# Mutating a nanobody against a Vibrio DUF3168 protein

The target is a DUF3168 domain-containing protein from Vibrio.

Target sequence: MSEQLKAWIESLLDIKYQYSMGAWVDNETVQYMCAIYNMGGAPVDVDTRRPRFRILLVGPVNGRQFGATLLSDIELLIQESIDGTVPCGAAAIRAMTEPSGVGYTEENRPFVSVDFQLTY

Starting nanobody, numbered sequentially rather than by an antibody scheme: EVKLVESGGGLVQPGGSLRLSCAASGSTSSLLWIGWYRQTPGKQRDLVADISIFGGPIYGDSVKGRFTISRDNTKNTVYLQMNSLKPEDTAVYYCYGLTRSNNQYWGQGTQVTVSS

Predicted structure:
Amino acid sequence: MSEQLKAWIESLLDIKYQYSMGAWVDNETVQYMCAIYNMGGAPVDVDTRRPRFRILLVGPVNGRQFGATLLSDIELLIQESIDGTVPCGAAAIRAMTEPSGVGYTEENRPFVSVDFQLTY
Amino acid sequence: EVKLVESGGGLVQPGGSLRLSCAASGSTSSLLWIGWYRQTPGKQRDLVADISIFGGPIYGDSVKGRFTISRDNTKNTVYLQMNSLKPEDTAVYYCYGLTRSNNQYWGQGTQVTVSS
Repeated sequence: MSEQLKAWIESLLDIKYQYSMGAWVDNETVQYMCAIYNMGGAPVDVDTRRPRFRILLVGPVNGRQFGATLLSDIELLIQESIDGTVPCGAAAIRAMTEPSGVGYTEENRPFVSVDFQLTY
Repeated sequence: EVKLVESGGGLVQPGGSLRLSCAASGSTSSLLWIGWYRQTPGKQRDLVADISIFGGPIYGDSVKGRFTISRDNTKNTVYLQMNSLKPEDTAVYYCYGLTRSNNQYWGQGTQVTVSS
């Protein structure tokens, strides 16, 4: 399912992010990264029919000014989840959070995130 | 291994405020996010808020504008300031942590009750 979510995100965004599934691997030669985390709940309240994912977008080293660009991409995904397409094989996609505030790594990479829930 | 300990729960009247704390210990350098979920009986846990070690707080829709998450970098502690509390905020609040490699850790929970 996370591969279908990746494809959906990739189809919507103009920036060519380097995608990683289930982990964030920092690569200083890559300007834009997208990590997709399978959030699941605590073991006692996991709902396998409605998986929750965290989408993390990370911008360039020393690129604090690009935080707004990442936010714009997150807002585009949220808008599409409201009135657009869904990932292949899903019945629905829903944003579960507002976009995060902009954070900054030790290398001054901006990052932002949002949580989506897919329904199958 | 990471250990998370919540504190600050209790009984409060509607419209009141409460501040929760979550102290992290152990292999805390691996944590990317620390935050809060809450659970009412018979329902799934809902994200309340979390914040990464690099900033960038996230809030659930139902608490936007009323709750503020912050962290104290010197103590590995995350705080949730809850203002304008409503009876529907009554729940067990769990601290959780998420590593860069998607390992999850949970606290034992602290009860928050909003009631006249």

All structures and effects here are computed predictions, plausible but untested by experiment.

## The CDR2 and CDR3 loops

The first mutant puts serine in place of Gly56, arginine in place of Tyr59 and aspartate in place of Asn102. It is expected to be a weaker binder than its parent, the starting nanobody. Positions 56 and 59 only graze the target, before and after. Asp102 still rests on target Tyr37, but hydrogen-bonds to the backbone of Gly22 instead of Asn38. CDR2 loses its backbone bonds to target Gly101 and Tyr104, which may outweigh small gains at target Met39.

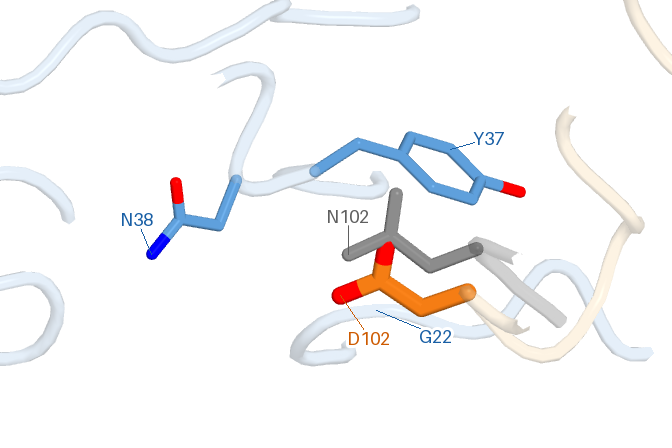
Aspartate in place of Asn102 near target Gly22, Tyr37 and Asn38, with the old side chain gray, the new one orange and the target blue. The close-ups each come from a single predicted structure, whose polar contacts are dashed; the description keeps to bonds found in a majority of the models.

With asparagine in place of Trp33, asparagine in place of Pro57 and methionine in place of Arg100, the predicted effect is strongly negative. The model cannot place this mutant reliably, so its contacts are unknown. In the parent, Trp33 lies against target Tyr37, Arg54 and Leu56, Pro57 bonds to the Gly101 backbone, and Arg100 rests on Trp24. Small, polar asparagine probably cannot replace tryptophan's broad ring.

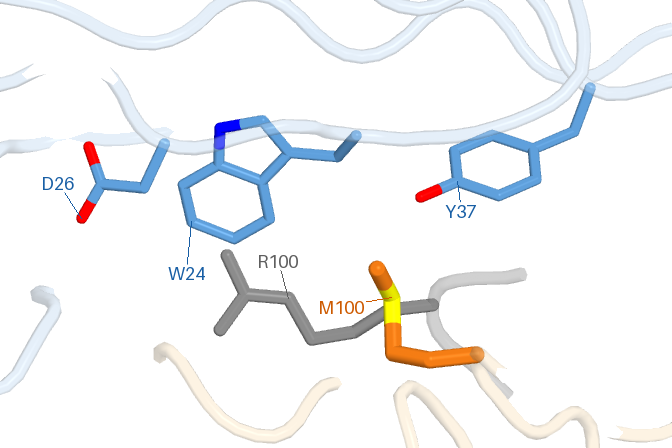
Methionine in place of Arg100, overlaid on the parent's pose, near target Trp24, Asp26 and Tyr37.

Glycine in place of Ile58 and isoleucine in place of Tyr96 give what is expected to be a much weaker binder, with no dependable pose. Glycine removes the side chain that lies against target Thr97 and Ser100, and isoleucine cannot supply Tyr96's hydrogen bond to target Arg54. Either change could matter.

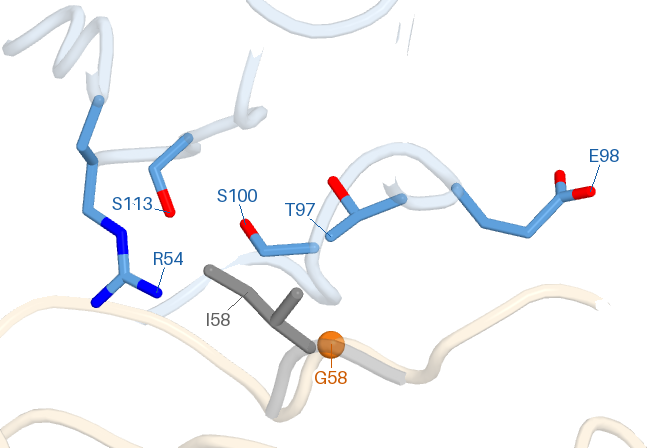
Glycine in place of Ile58, overlaid on the parent's pose, near target Thr97, Glu98 and Ser100.

Next come asparagine in place of Leu98 and arginine in place of Asn102. The predicted effect is strongly negative, and the binding mode is unresolved. Leu98 offers target Met39 a hydrophobic partner, a role that suits an amide poorly. Arginine may also be too long for the spot where Asn102 meets target Tyr37 and Asn38.

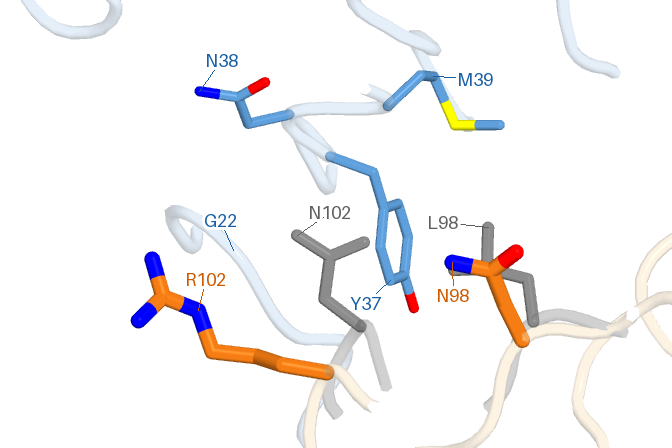
Asparagine in place of Leu98 and arginine in place of Asn102, overlaid on the parent's pose, near target Tyr37, Asn38 and Met39.

A mutant with lysine in place of Ser52 and aspartate in place of Ser101 is expected to be a far weaker binder. Its position is uncertain. The parent's Ser52 sits against target Phe111, where a charge may be costly to bury, while Ser101 only brushes Gly22 and Ala23.

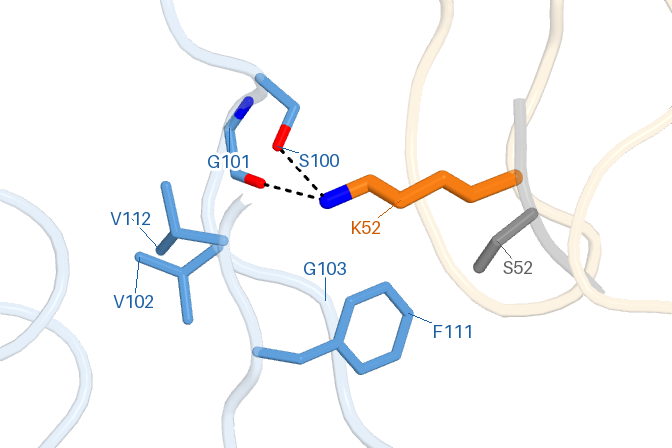
Lysine in place of Ser52, near target Gly101, Gly103 and Phe111.

For proline in place of Gly55 and valine in place of Tyr59, the predicted effect is strongly negative, with no settled pose. Gly55 merely skims target Gly103 and Phe111, and Tyr59 skims Thr97 and Glu98, so contacts explain little. Proline may forbid a backbone shape that glycine allows.

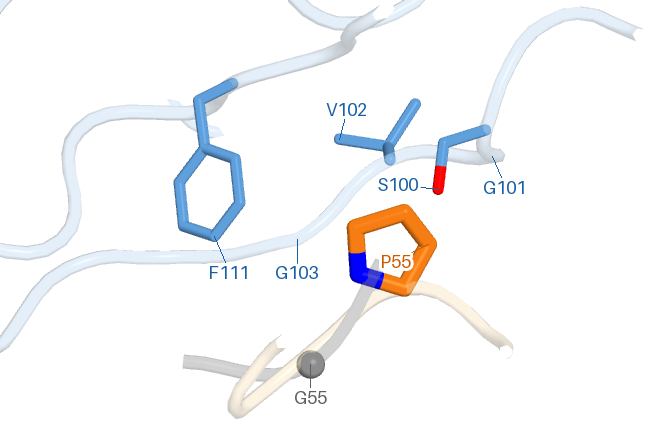
Proline in place of Gly55, near target Gly103 and Phe111.

## Around target Tyr37, Met39 and Arg54

The parent is still the starting nanobody. Given phenylalanine in place of Trp33 and arginine in place of Gln104, it is expected to become a weaker binder. The smaller ring keeps target Arg54 but loses Tyr37 and Leu56. Arg104 lies against target Met39 and bonds to the Asn38 backbone, whereas glutamine bonded to that of Met39. Hydrogen bonds to target Asp45, Asp47 and Gly101 also vanish, so the cost may be spread across the interface.

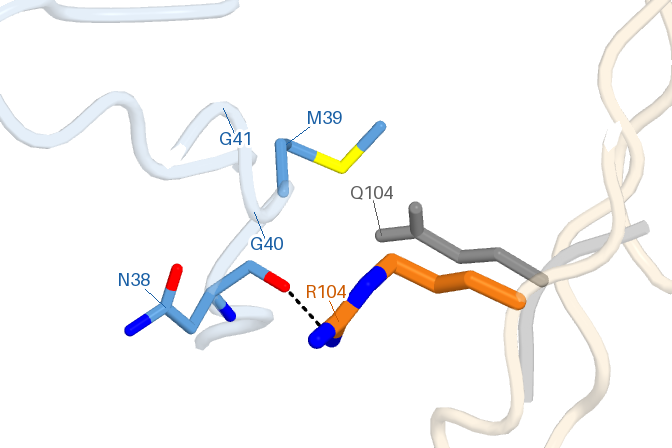
Arginine in place of Gln104, near target Asn38, Met39 and Gly40.

Tyrosine in place of Trp33, together with tyrosine in place of Leu98, has a large negative predicted effect. No reliable complex emerges. The parent's residues cover neighboring patches, around target Tyr37 and Met39, and rigid rings tipped with hydroxyls may fit this largely hydrophobic surface poorly.

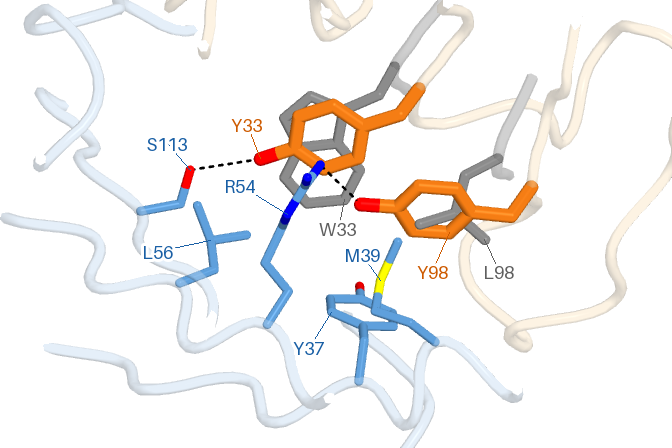
Tyrosine in place of both Trp33 and Leu98, near target Tyr37, Met39, Arg54 and Leu56.

With isoleucine in place of Leu32 and aspartate in place of Ser52, the nanobody is expected to be a much weaker binder, and its placement is doubtful. Isoleucine branches closer to the backbone, which could disturb Leu32's fit against target Trp24. Aspartate, like lysine earlier, would bring a charge next to target Phe111.

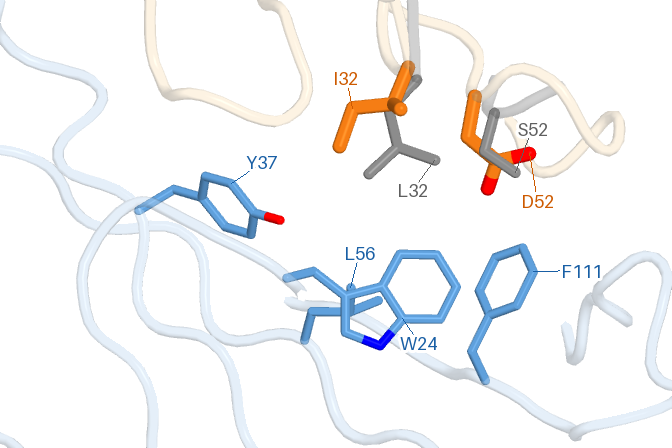
Isoleucine in place of Leu32 and aspartate in place of Ser52, near target Trp24 and Phe111.

## CDR2 and the target's strands

The next mutant carries arginine in place of Phe54, arginine in place of Ile58 and glutamate in place of Arg100. The predicted effect is strongly negative, leaving no trustworthy pose. The parent's Phe54 nestles among target Trp24, Tyr104, Thr105 and Phe111, and Ile58 covers Thr97. Both hydrophobic groups become charged, while the residue resting on target Trp24 from position 100 reverses its charge. Any of these could be responsible.

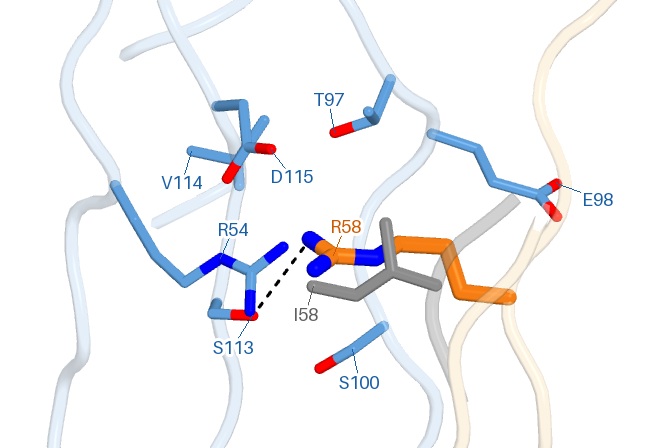
Arginine in place of Ile58, near target Arg54, Thr97, Ser100 and Asp115.

Proline in place of Asp50 and leucine in place of Ile58 are expected to make a far weaker binder, which the model cannot position with confidence. Leucine is a mild change beside target Thr97 and Ser100. Proline seems the likelier cause, since it removes the salt bridge to target Arg54 and may distort the nanobody's strand.

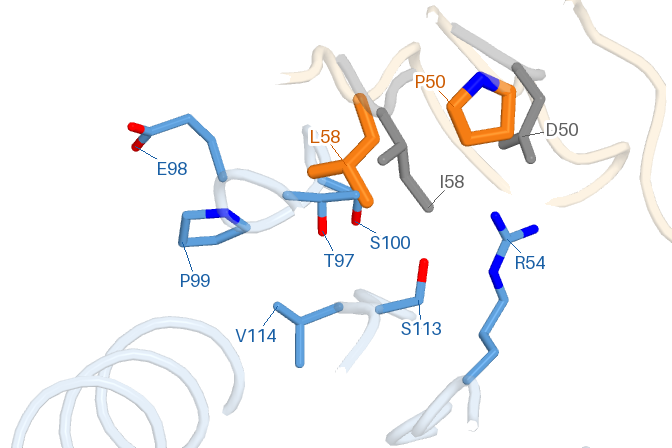
Proline in place of Asp50 and leucine in place of Ile58, overlaid on the parent's pose, near target Arg54, Thr97 and Ser100.

When CDR3 takes leucine in place of Tyr96, tyrosine in place of Leu98 and tyrosine in place of Arg100, the predicted effect is strongly negative. The pose is again undetermined. Tyr96's hydroxyl, a partner for target Arg54, is gone, and the new rings may crowd target Met39 and Trp24.

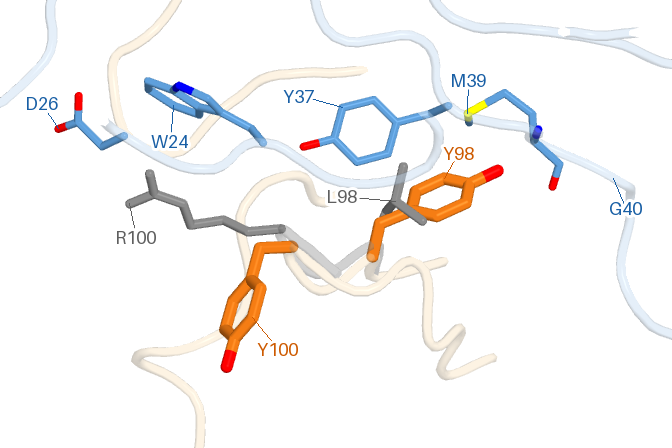
Tyrosine in place of both Leu98 and Arg100, overlaid on the parent's pose, near target Trp24, Tyr37 and Met39.

Combining leucine in place of Phe54, tyrosine in place of Gly56 and isoleucine in place of Tyr96 is expected to give a much weaker binder, without a clear binding mode. Gly56 lies near target Ser100 to Gly103, where there may be little room for a ring. The changed fit at target Phe111 and the loss of Tyr96 could also contribute.

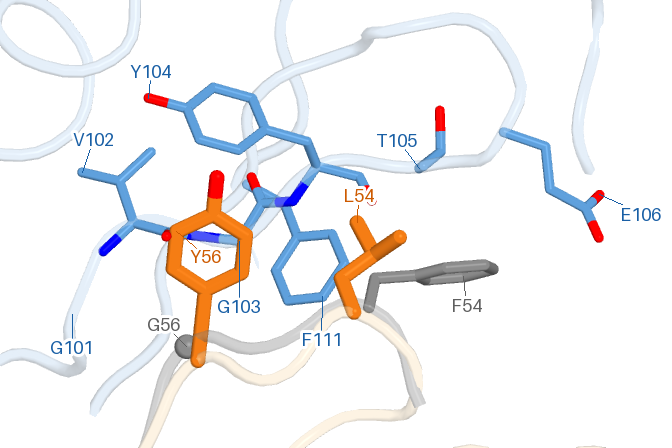
Leucine in place of Phe54 and tyrosine in place of Gly56, near target Gly101, Gly103, Tyr104 and Phe111.

## The target's Asn38–Gly40 stretch and the CDR2 turn

With asparagine in place of Pro57 and histidine in place of Gln104, the predicted effect is positive, and this mutant becomes the parent. Glutamine bonded to the backbone of target Met39. His104 bonds to the backbones of Asn38 and Gly40 and lies against Met39 and Gly40. Tyr96 exchanges its bond to target Arg54 for contact with Met39, and Asn57 only brushes target Ser100 and Gly101, without proline's backbone bond. Histidine's compact, polar ring looks the likelier source of the gain, though neither mutation is tested alone.

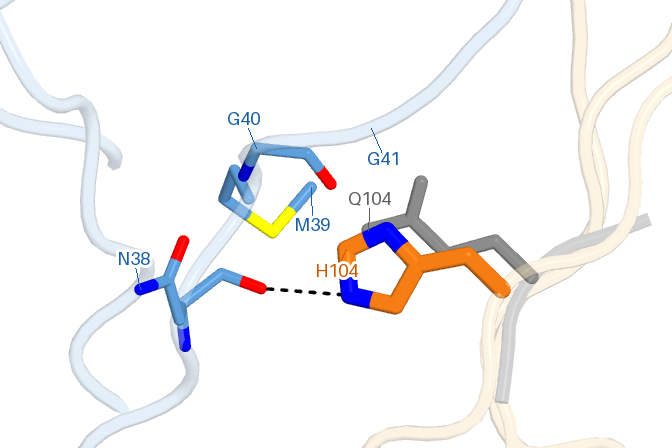
Histidine in place of Gln104, near target Asn38, Met39 and Gly40.

Adding tyrosine in place of Phe54 and methionine in place of Leu98 is expected to give a stronger binder, and both mutations are kept. Tyr54 retains phenylalanine's neighbors and its backbone bond to target Tyr104. Met98 touches target Tyr37 and Met39, as leucine does in the parent, and the nanobody's Arg45 gains contact with target Ala42. These similar contacts hardly explain the gain, although flexible methionine may fit more snugly.

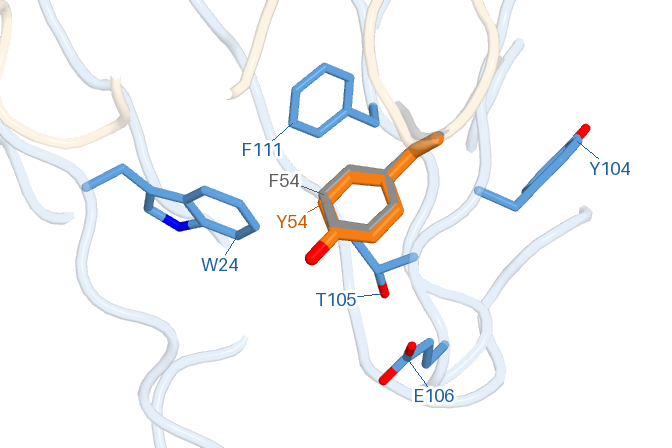
Tyrosine in place of Phe54, near target Trp24, Tyr104, Thr105 and Phe111.

For phenylalanine in place of Trp33, alanine in place of Asn57 and threonine in place of Ile58, the predicted effect is about neutral, so the parent stays. Phe33 again loses target Tyr37 and Leu56, but it touches Ser113, and the nanobody's Leu32 reaches target Tyr37, perhaps compensating. Ala57 keeps the backbone bond to target Gly101 that Asn57 makes in this parent. Thr58, branched like isoleucine, still meets target Thr97 and Ser100.

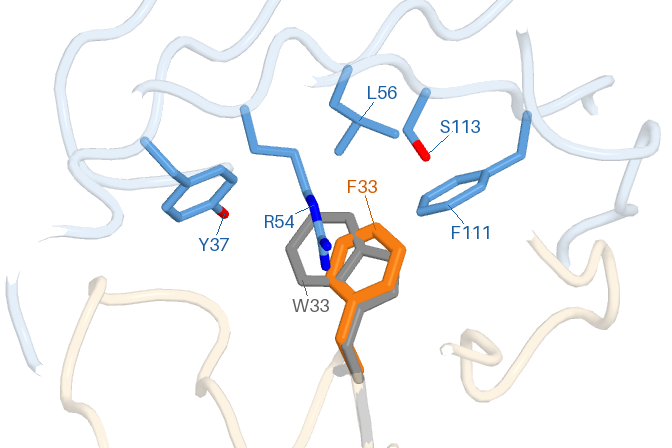
Phenylalanine in place of Trp33, near target Tyr37, Arg54, Leu56, Phe111 and Ser113.

Leucine in place of Tyr96 and glycine in place of Asn102 are expected to yield a far weaker binder, and are not kept. Leu96 loses tyrosine's contact with target Met39 and finds no lasting partner. Gly102 only grazes target Gly22 and Tyr37, and the bond to the Asn38 backbone disappears. Both changes probably leave this patch less well covered.

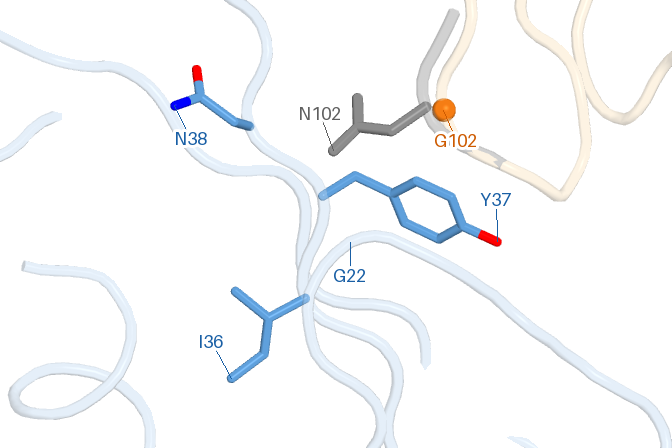
Glycine in place of Asn102, near target Gly22, Tyr37 and Asn38.

With lysine in place of Ser30, methionine in place of Ile34 and proline in place of Tyr54, the predicted effect is positive, and all three are kept. The nanobody shifts on the target. Lys30 forms a salt bridge to target Glu106, where serine had no lasting contact, and neighboring Ser29 hydrogen-bonds to the same glutamate. Position 34 has no stable contact either way. Pro54 leaves target Trp24, Tyr104 and Thr105 to lie along Ser100 to Gly103, still touching Phe111. The nanobody's Leu32 moves from target Trp24 to Leu56, and Trp33 bonds to Ser113. The gain may belong to the new pose as a whole.

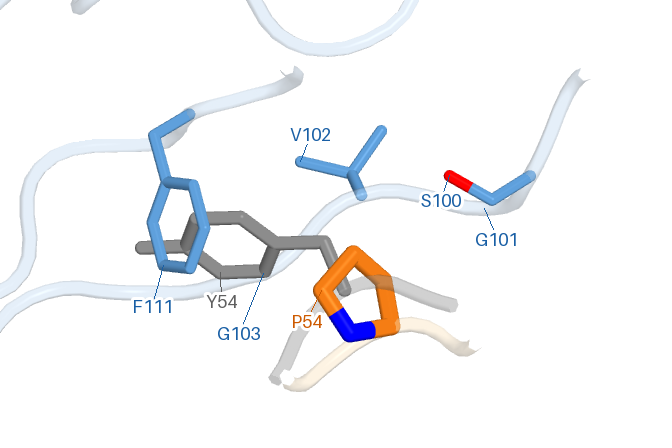
Proline in place of Tyr54, with the old binder overlaid on the new pose, near target Ser100 to Gly103 and Phe111.

## What the target wants from a binder

That last mutant is the best design. It carries Lys30, Met34, Pro54, Asn57, Met98 and His104, has a confidently modelled interface, and is expected to be a much stronger binder than the starting nanobody.

Final sequence: EVKLVESGGGLVQPGGSLRLSCAASGSTSKLLWMGWYRQTPGKQRDLVADISIPGGNIYGDSVKGRFTISRDNTKNTVYLQMNSLKPEDTAVYYCYGMTRSNNHYWGQGTQVTVSS

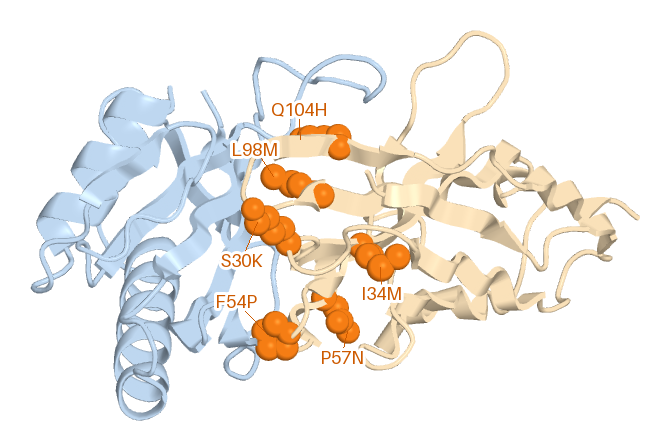
The final complex, with the target pale blue, the binder pale orange and side chains that differ from the start as orange spheres.

The predictions favor hydrophobic cover for target Tyr37, Met39, Leu56 and Phe111, supplied by the binder's Leu32, Trp33, Ile53, Pro54 and Met98. Tryptophan at 33 reaches furthest, although phenylalanine is tolerated in one combination. Position 54 accepts an aromatic ring in the original pose and proline in the shifted one, while 58 suits a branched residue beside target Thr97.

They also favor complementary charges: the binder's Asp50 with target Arg54, Lys30 with Glu106, and Arg100 with Glu107. Arg100 also rests on target Trp24, and the binder's Arg45 adds backbone bonds to Pro43 and Asp45. Asn102 and Tyr96 are worth retaining, since every mutant that replaces either is predicted to be weaker. His104 accompanies an earlier gain but is not among the final pose's main contacts.

The predictions argue against a charge at binder position 52, tyrosine or asparagine at 98, proline at 50 or 55, and glycine or arginine at 58. Because every mutant combines mutations, these preferences remain inferences.